Interviewer: What surface does the binder cover on the target, a CheW-like domain-containing protein from an endosymbiont of Galathealinum brachiosum?

The target: MSEEIKCMILKINGDELLMPNASVAEIIPIKNIINVANKPAWMLGYLDWRGHSVPLVSFEAMGEVRMPSLASGNVKAAVLFSIGEDSNFPFMSILMQDAPSIINVKEADVISNKEKINHPAVGDKVMMADGTYSIINLEKLESIVKEVMTH

The starting minibinder: DELMEEIREEFREQEEVFRRRMRRRREGGGDEEEDERIMRDQKWLVIVGFLLLQLLIARRARRLREELQ

A model of the two together, with the target as the first chain:
Amino acid sequence: MSEEIKCMILKINGDELLMPNASVAEIIPIKNIINVANKPAWMLGYLDWRGHSVPLVSFEAMGEVRMPSLASGNVKAAVLFSIGEDSNFPFMSILMQDAPSIINVKEADVISNKEKINHPAVGDKVMMADGTYSIINLEKLESIVKEVMTH
Amino acid sequence: DELMEEIREEFREQEEVFRRRMRRRREGGGDEEEDERIMRDQKWLVIVGFLLLQLLIARRARRLREELQ
Repeated sequence: MSEEIKCMILKINGDELLMPNASVAEIIPIKNIINVANKPAWMLGYLDWRGHSVPLVSFEAMGEVRMPSLASGNVKAAVLFSIGEDSNFPFMSILMQDAPSIINVKEADVISNKEKINHPAVGDKVMMADGTYSIINLEKLESIVKEVMTH
Repeated sequence: DELMEEIREEFREQEEVFRRRMRRRREGGGDEEEDERIMRDQKWLVIVGFLLLQLLIARRARRLREELQ
């Protein structure tokens, strides 16, 4: 008997991230990025969102293969819930190249096993009828972002 | 199996509860203790969501292996 999970597809440069819909707090336009000095290229800065200073990261740049585009257009941020114990780090965000999609993922939709993983915050890859998706390791992503935020 | 069904039903119920709480929060009906409970419940929902997704994929991989034997 097949089970299904409502998921969101986040569109980044050269890949699509698949995650449970519940992990996404909000999709917001990118207006003002508060820049920071002396950070990795994937650390784009901070967004002011609902009274929080939320780090904005480029997921693809963490893999050191591709760079995001910040040119005017359809770029948005997906604000994600952090799952760690640090109450001072409740949210983080990922730069997207376009609006996300919502799908219900069923066991029958999965076609094959994962490909080789060479991204520090990808936990799995899955092939489905419409292509390949990366499933993030949210705990690892949180750890990577948090480490950069400490001086 | 029955455990997976129970986890899936709990996930649906908690997702609906979260949506109602967030709607009420926007209308100004929350306090600090309520906000903490909402965040804790959402954190759990995120963890369970990723677990369910991984289990779904693992079940598919197991079934495909069994078909090859």

Designer: A hydrophobic stretch including target Ile5, Pro20, Phe81, Ile83 and Ile135, flanked by the acidic Glu3 and Glu107. The binder's second helix covers most of it. All structures and effects on binding here are computed, not measured.

Interviewer: What does the binder swap Gln42→Met do?

Designer: Predicted affinity falls. Gln42 hydrogen-bonds to the backbone of target Ala22 and rests against Phe81. Methionine cannot donate that bond, which may be why no reliable pose emerges.

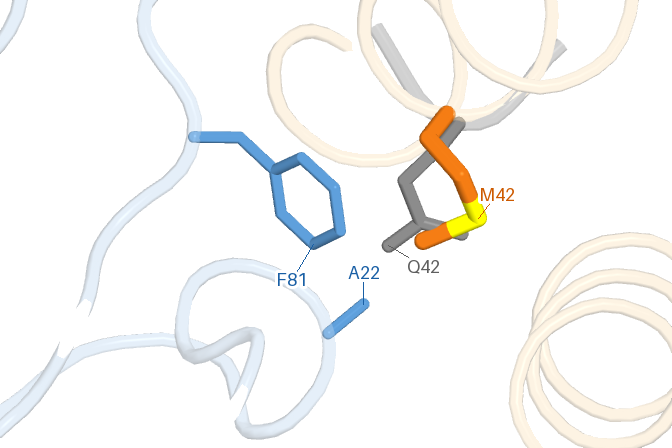
Gln42→Met near target Ala22 and Phe81, with the old side chain gray, the new one orange and target residues blue. Only one of the repeated predictions is pictured each time, with dashes for its possible hydrogen bonds; the discussion ignores those that don't recur across predictions.

Interviewer: And Phe18→Asp, in the first helix?

Designer: The modelled interface deteriorates, and the binder's placement becomes uncertain. Phe18 lies against target Phe81, an aromatic neighbor that probably suits a carboxylate poorly.

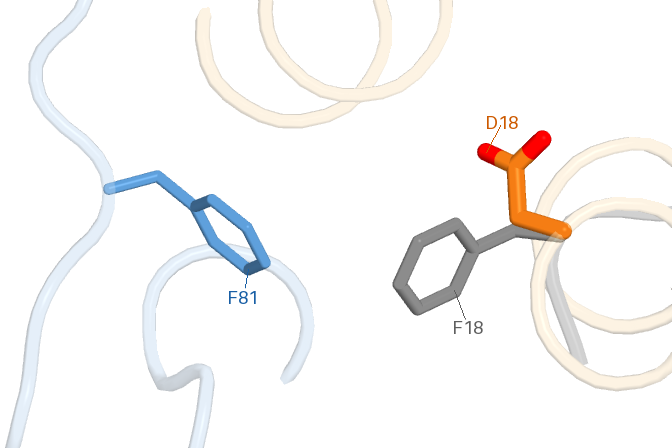
Phe18→Asp beside target Phe81.

Interviewer: What about Gln42→Arg?

Designer: Predicted affinity decreases, with no trustworthy pose. Arginine can donate hydrogen bonds, so glutamine's size and neutral amide may both matter beside target Ala22.

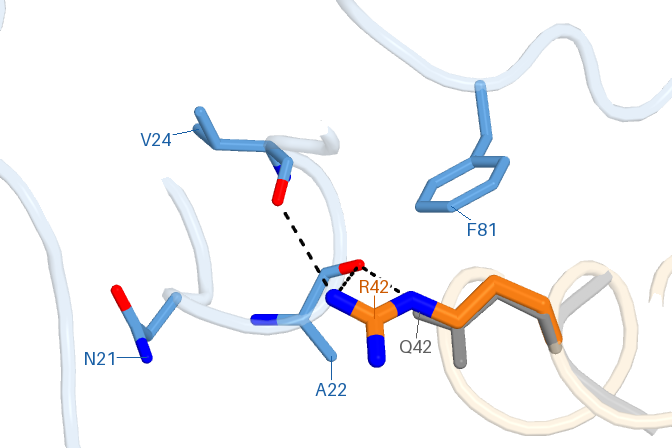
Gln42→Arg near target Asn21, Ala22 and Phe81.

Interviewer: How does Arg59→Lys + Leu64→Ile fare?

Designer: Predicted affinity holds level. Lysine keeps the salt bridge to target Glu107 and adds another to Glu3, while isoleucine, like leucine, only grazes target Ile111. The starting design remains the current lead.

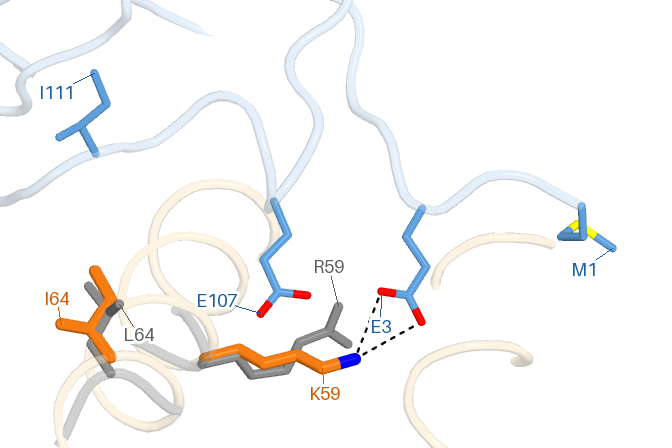
Arg59→Lys + Leu64→Ile with target Glu3, Glu107 and Ile111.

Interviewer: What happens with Gly49→Met?

Designer: The modelled interface deteriorates. Gly49 just brushes target Pro20, and methionine yields no dependable pose. A side chain here may obstruct the helix's close approach.

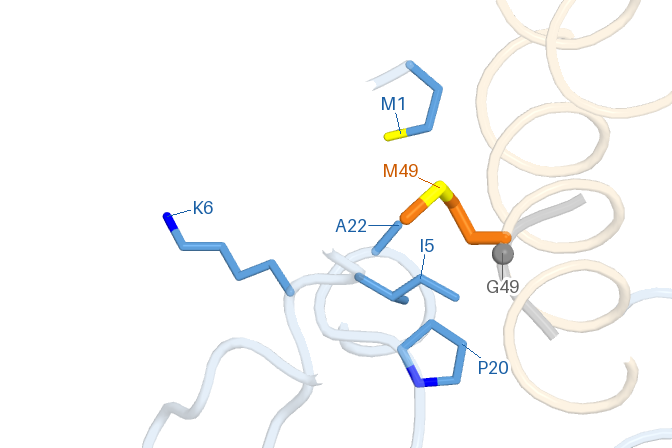
Gly49→Met near target Ile5, Pro20 and Ala22.

Interviewer: And Gly49→Thr + Phe50→Lys?

Designer: Predicted affinity falls sharply, and the docking is uncertain. Phe50 nestles among target Met19, Pro20, Ile135, Ile136 and Leu138. Lysine could bury a charge there and threonine could crowd Pro20, but this step cannot separate the two.

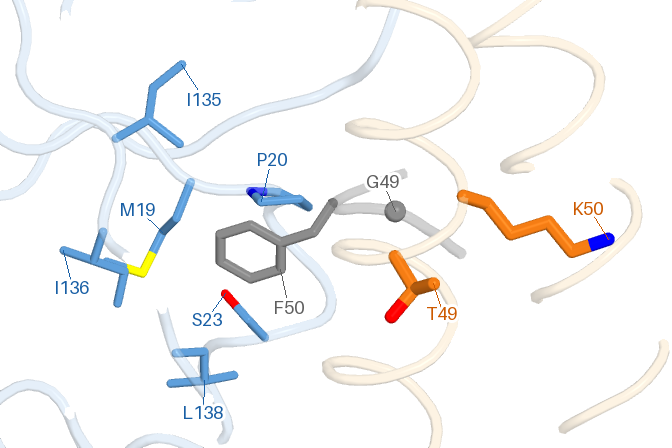
Gly49→Thr + Phe50→Lys, overlaid on the earlier pose, with target Pro20, Ile135 and Leu138.

Interviewer: What comes of Gln54→Lys?

Designer: Predicted affinity rises, making this the current lead. Neither residue holds a lasting contact with the target. Binder Ile57 now reaches target Asn113, but it also does so with Arg59→Lys + Leu64→Ile, so the contacts leave the gain unexplained.

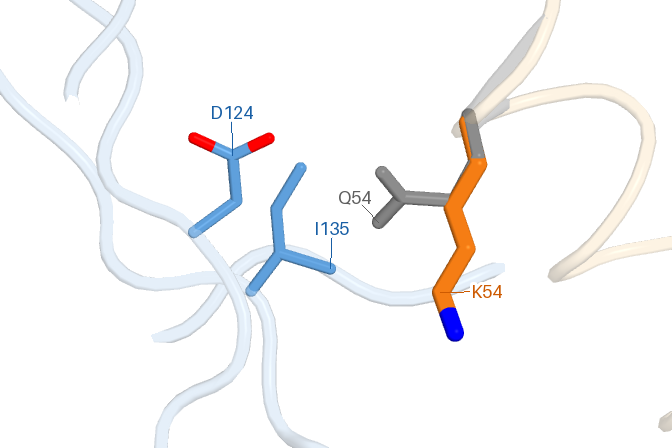
Gln54→Lys with target Asp124 and Ile135.

Interviewer: How about Val46→Thr + Leu56→Ala?

Designer: The modelled interface deteriorates badly. Threonine keeps valine's contacts with target Ser23 and Ile83 and bonds to the Ala22 backbone, but lets go of Phe81. Alanine retains target Glu107 while losing leucine's reach to Ile5, Val105 and Lys106. Binder Arg60 also loses its hydrogen bond to target Val110. Reduced hydrophobic packing is a plausible cause, from either swap or both.

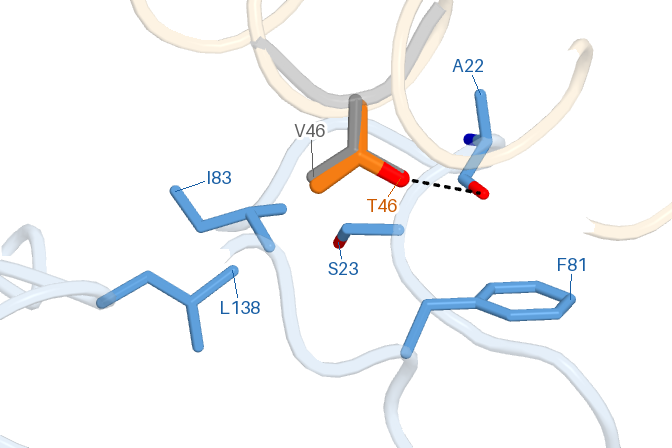
Val46→Thr near target Ala22, Ser23, Phe81 and Ile83.

Interviewer: What about Phe50→Ile + Ile57→Arg?

Designer: Predicted affinity decreases steeply, leaving no credible pose. Branched isoleucine may fit Phe50's pocket poorly, or arginine may be unwelcome where Ile57 meets target Asn113 and Val126. Neither swap is tested alone.

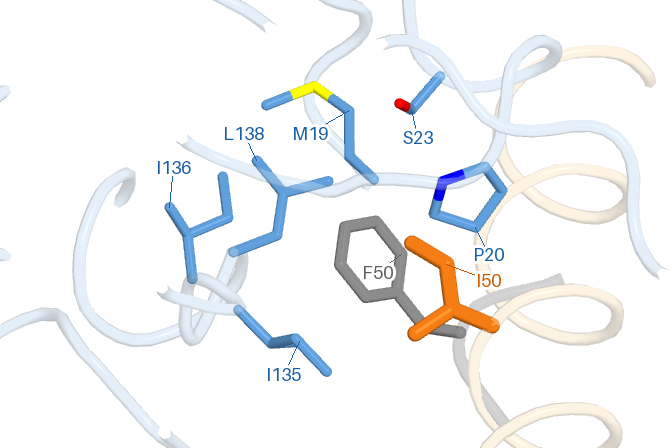
Phe50→Ile, overlaid on the earlier pose, with target Met19, Pro20, Ile135 and Leu138.

Interviewer: And Gly49→Phe?

Designer: Predicted affinity falls a long way, and the binder finds no settled position. As with methionine, there appears to be too little room beside target Pro20.

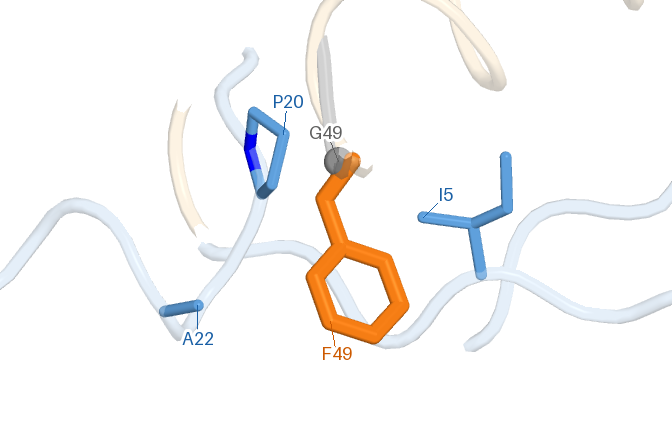
Gly49→Phe near target Ile5, Pro20 and Ala22.

Interviewer: What does Arg26→Gln change?

Designer: The modelled interface is about as good as before. Glutamine lies against target Arg50, removing a pairing of like charges, and binder Glu15 gains a hydrogen bond to target Asn21. That looks favorable chemically, yet the current lead stays.

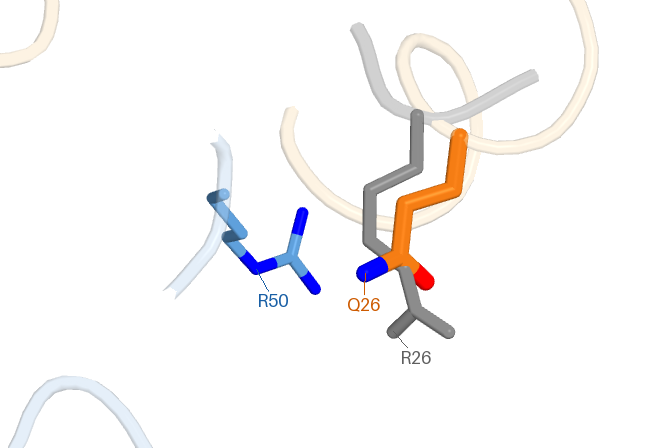
Arg26→Gln beside target Arg50.

Interviewer: How does Phe11→Ser + Ala61→Arg do?

Designer: The modelled interface improves, and both swaps join the current lead. Ala61 hardly reaches target Asn113, whereas arginine lies along Asn113 and Lys114, bonds to the backbones of Ser112 and Lys125, and forms a salt bridge with Asp124. Serine gives up Phe11's faint touch on target Ala22. Arginine looks the likelier contributor, though the swaps are not tested apart.

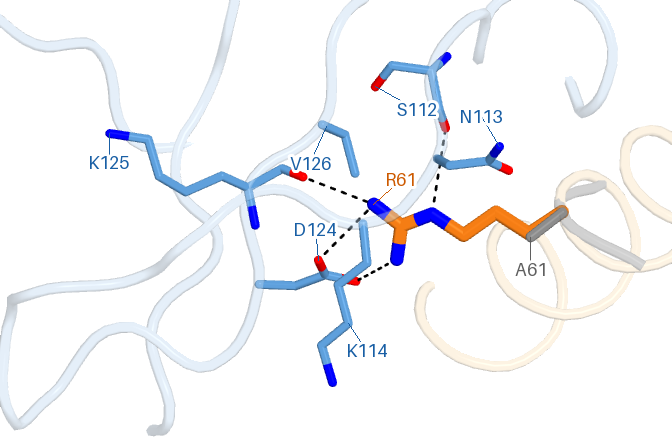
Ala61→Arg with target Ser112, Asn113, Lys114, Asp124 and Lys125.

Interviewer: And Glu9→Arg?

Designer: Predicted affinity is essentially unchanged. Neither side chain engages the target consistently, which may explain why reversing the charge matters little. The swap is not kept.

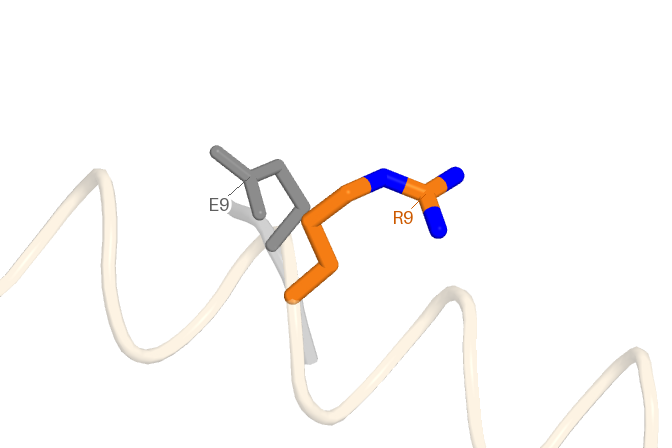
Glu9→Arg, with the old binder overlaid on the new pose and no target residue close enough to draw.

Interviewer: What about Leu53→Ile?

Designer: There is little change in predicted affinity, so leucine stays. Isoleucine preserves the contacts with target Ile5, Cys7 and Pro20 but loses Ile135. Either hydrophobic shape seems acceptable.

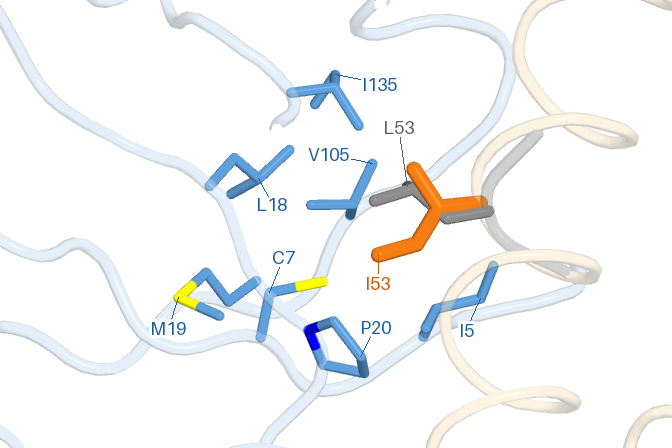
Leu53→Ile among target Ile5, Cys7, Pro20 and Ile135.

Interviewer: What follows from Arg63→Tyr?

Designer: The modelled interface holds steady, and the current lead stands. The salt bridge to target Glu107 disappears, and tyrosine finds no regular partner.

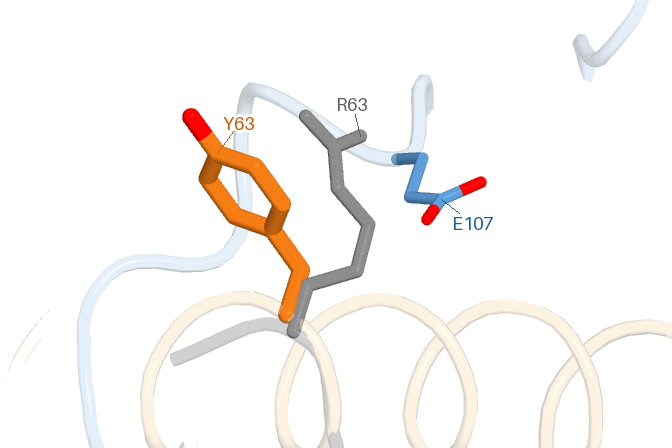
Arg63→Tyr near target Glu107.

Interviewer: And Arg63→Ile?

Designer: Predicted affinity scarcely moves, and arginine is retained. Isoleucine merely skims target Glu107. Both replacements suggest that this salt bridge is dispensable, perhaps because binder Arg59 also pairs with Glu107.

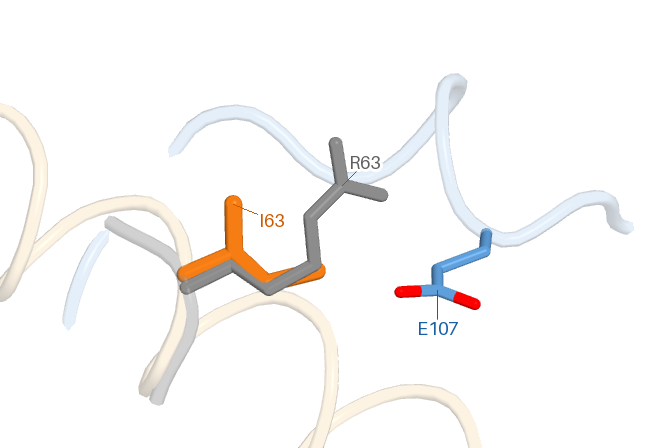
Arg63→Ile near target Glu107.

Interviewer: What does Glu10→Tyr do?

Designer: Predicted affinity increases greatly, and this becomes the current lead. Glu10 has no stable contact, while tyrosine lightly touches target Ile5, Pro20 and Ala22. Binder Met4 now meets target Glu3, and binder Ile7 meets target Glu4 and Ile5, while binder Phe18 leaves target Phe81. Tyrosine's own contacts are slight, so I infer that exchanging a charge for a ring helps the first helix settle differently against this nonpolar patch.

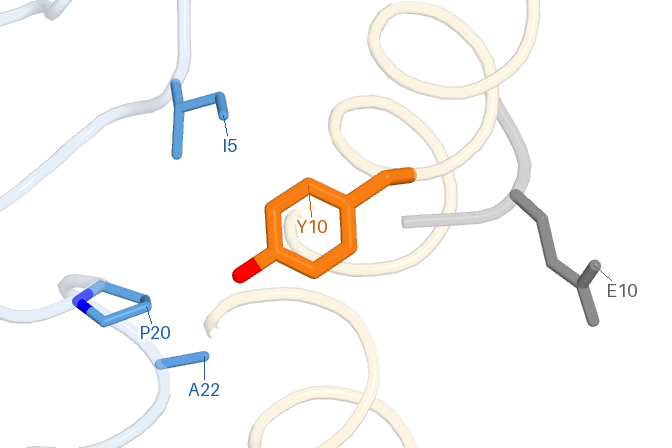
Glu10→Tyr, with the old binder overlaid on the new pose, near target Ile5, Pro20 and Ala22.

Interviewer: And Phe50→Leu?

Designer: Predicted affinity stays about the same, so phenylalanine remains. Leucine keeps target Pro20 and Leu138 but loses Met19, Ile135 and Ile136. Binder Ile57 picks up target Ile135, possibly compensating. An aromatic ring appears optional here.

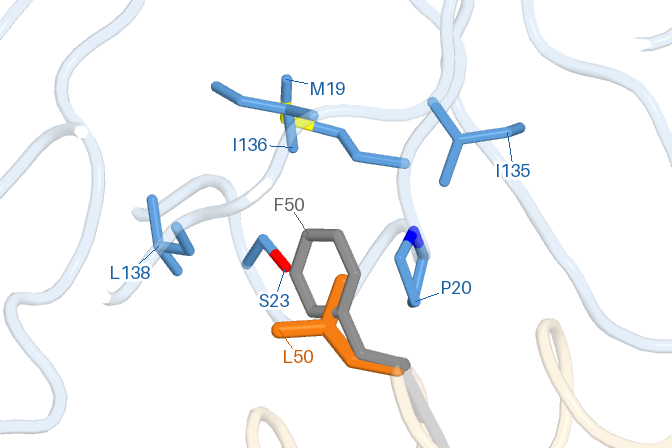
Phe50→Leu among target Met19, Pro20, Ile135, Ile136 and Leu138.

Interviewer: Which design is best overall?

Designer: The one carrying Glu10→Tyr + Phe11→Ser + Gln54→Lys + Ala61→Arg. Its predicted affinity is far above the starting design's, and its interface is modelled with confidence.

Its sequence: DELMEEIREYSREQEEVFRRRMRRRREGGGDEEEDERIMRDQKWLVIVGFLLLKLLIARRRRRLREELQ

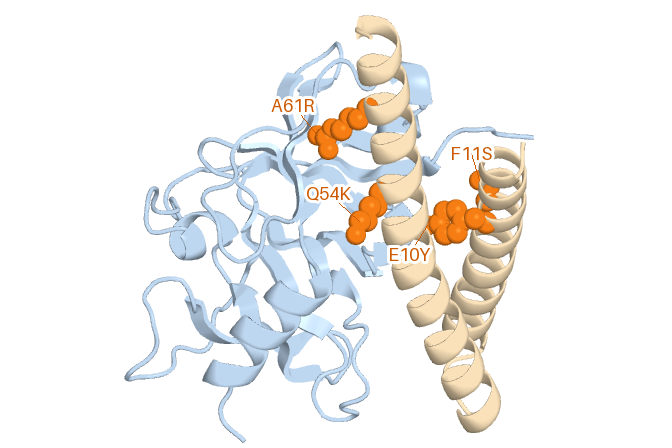
The final complex, with the target pale blue, the binder pale orange and the changed side chains as orange spheres.

Interviewer: What does this target want from a binder?

Designer: The predictions favor a hydrophobic face on the second helix: Val46 against target Phe81 and Ile83, phenylalanine or leucine at 50, leucine or isoleucine at 53, and Leu56 and Ile57 alongside. The evidence for 46, 56 and 57 comes only from paired swaps.

Around that face, they favor glutamine at binder position 42 for the target's Ala22 backbone, glycine at 49, lysine at 54 and probably arginine at 61, reaching target Asp124. In the first helix, tyrosine at 10 brings the largest predicted gain. Binder positions 9, 26 and 63 tolerate the swaps tried.

They argue against bulk at 49, methionine or arginine at 42, aspartate at 18 and, less certainly, charge or smaller side chains within the hydrophobic face.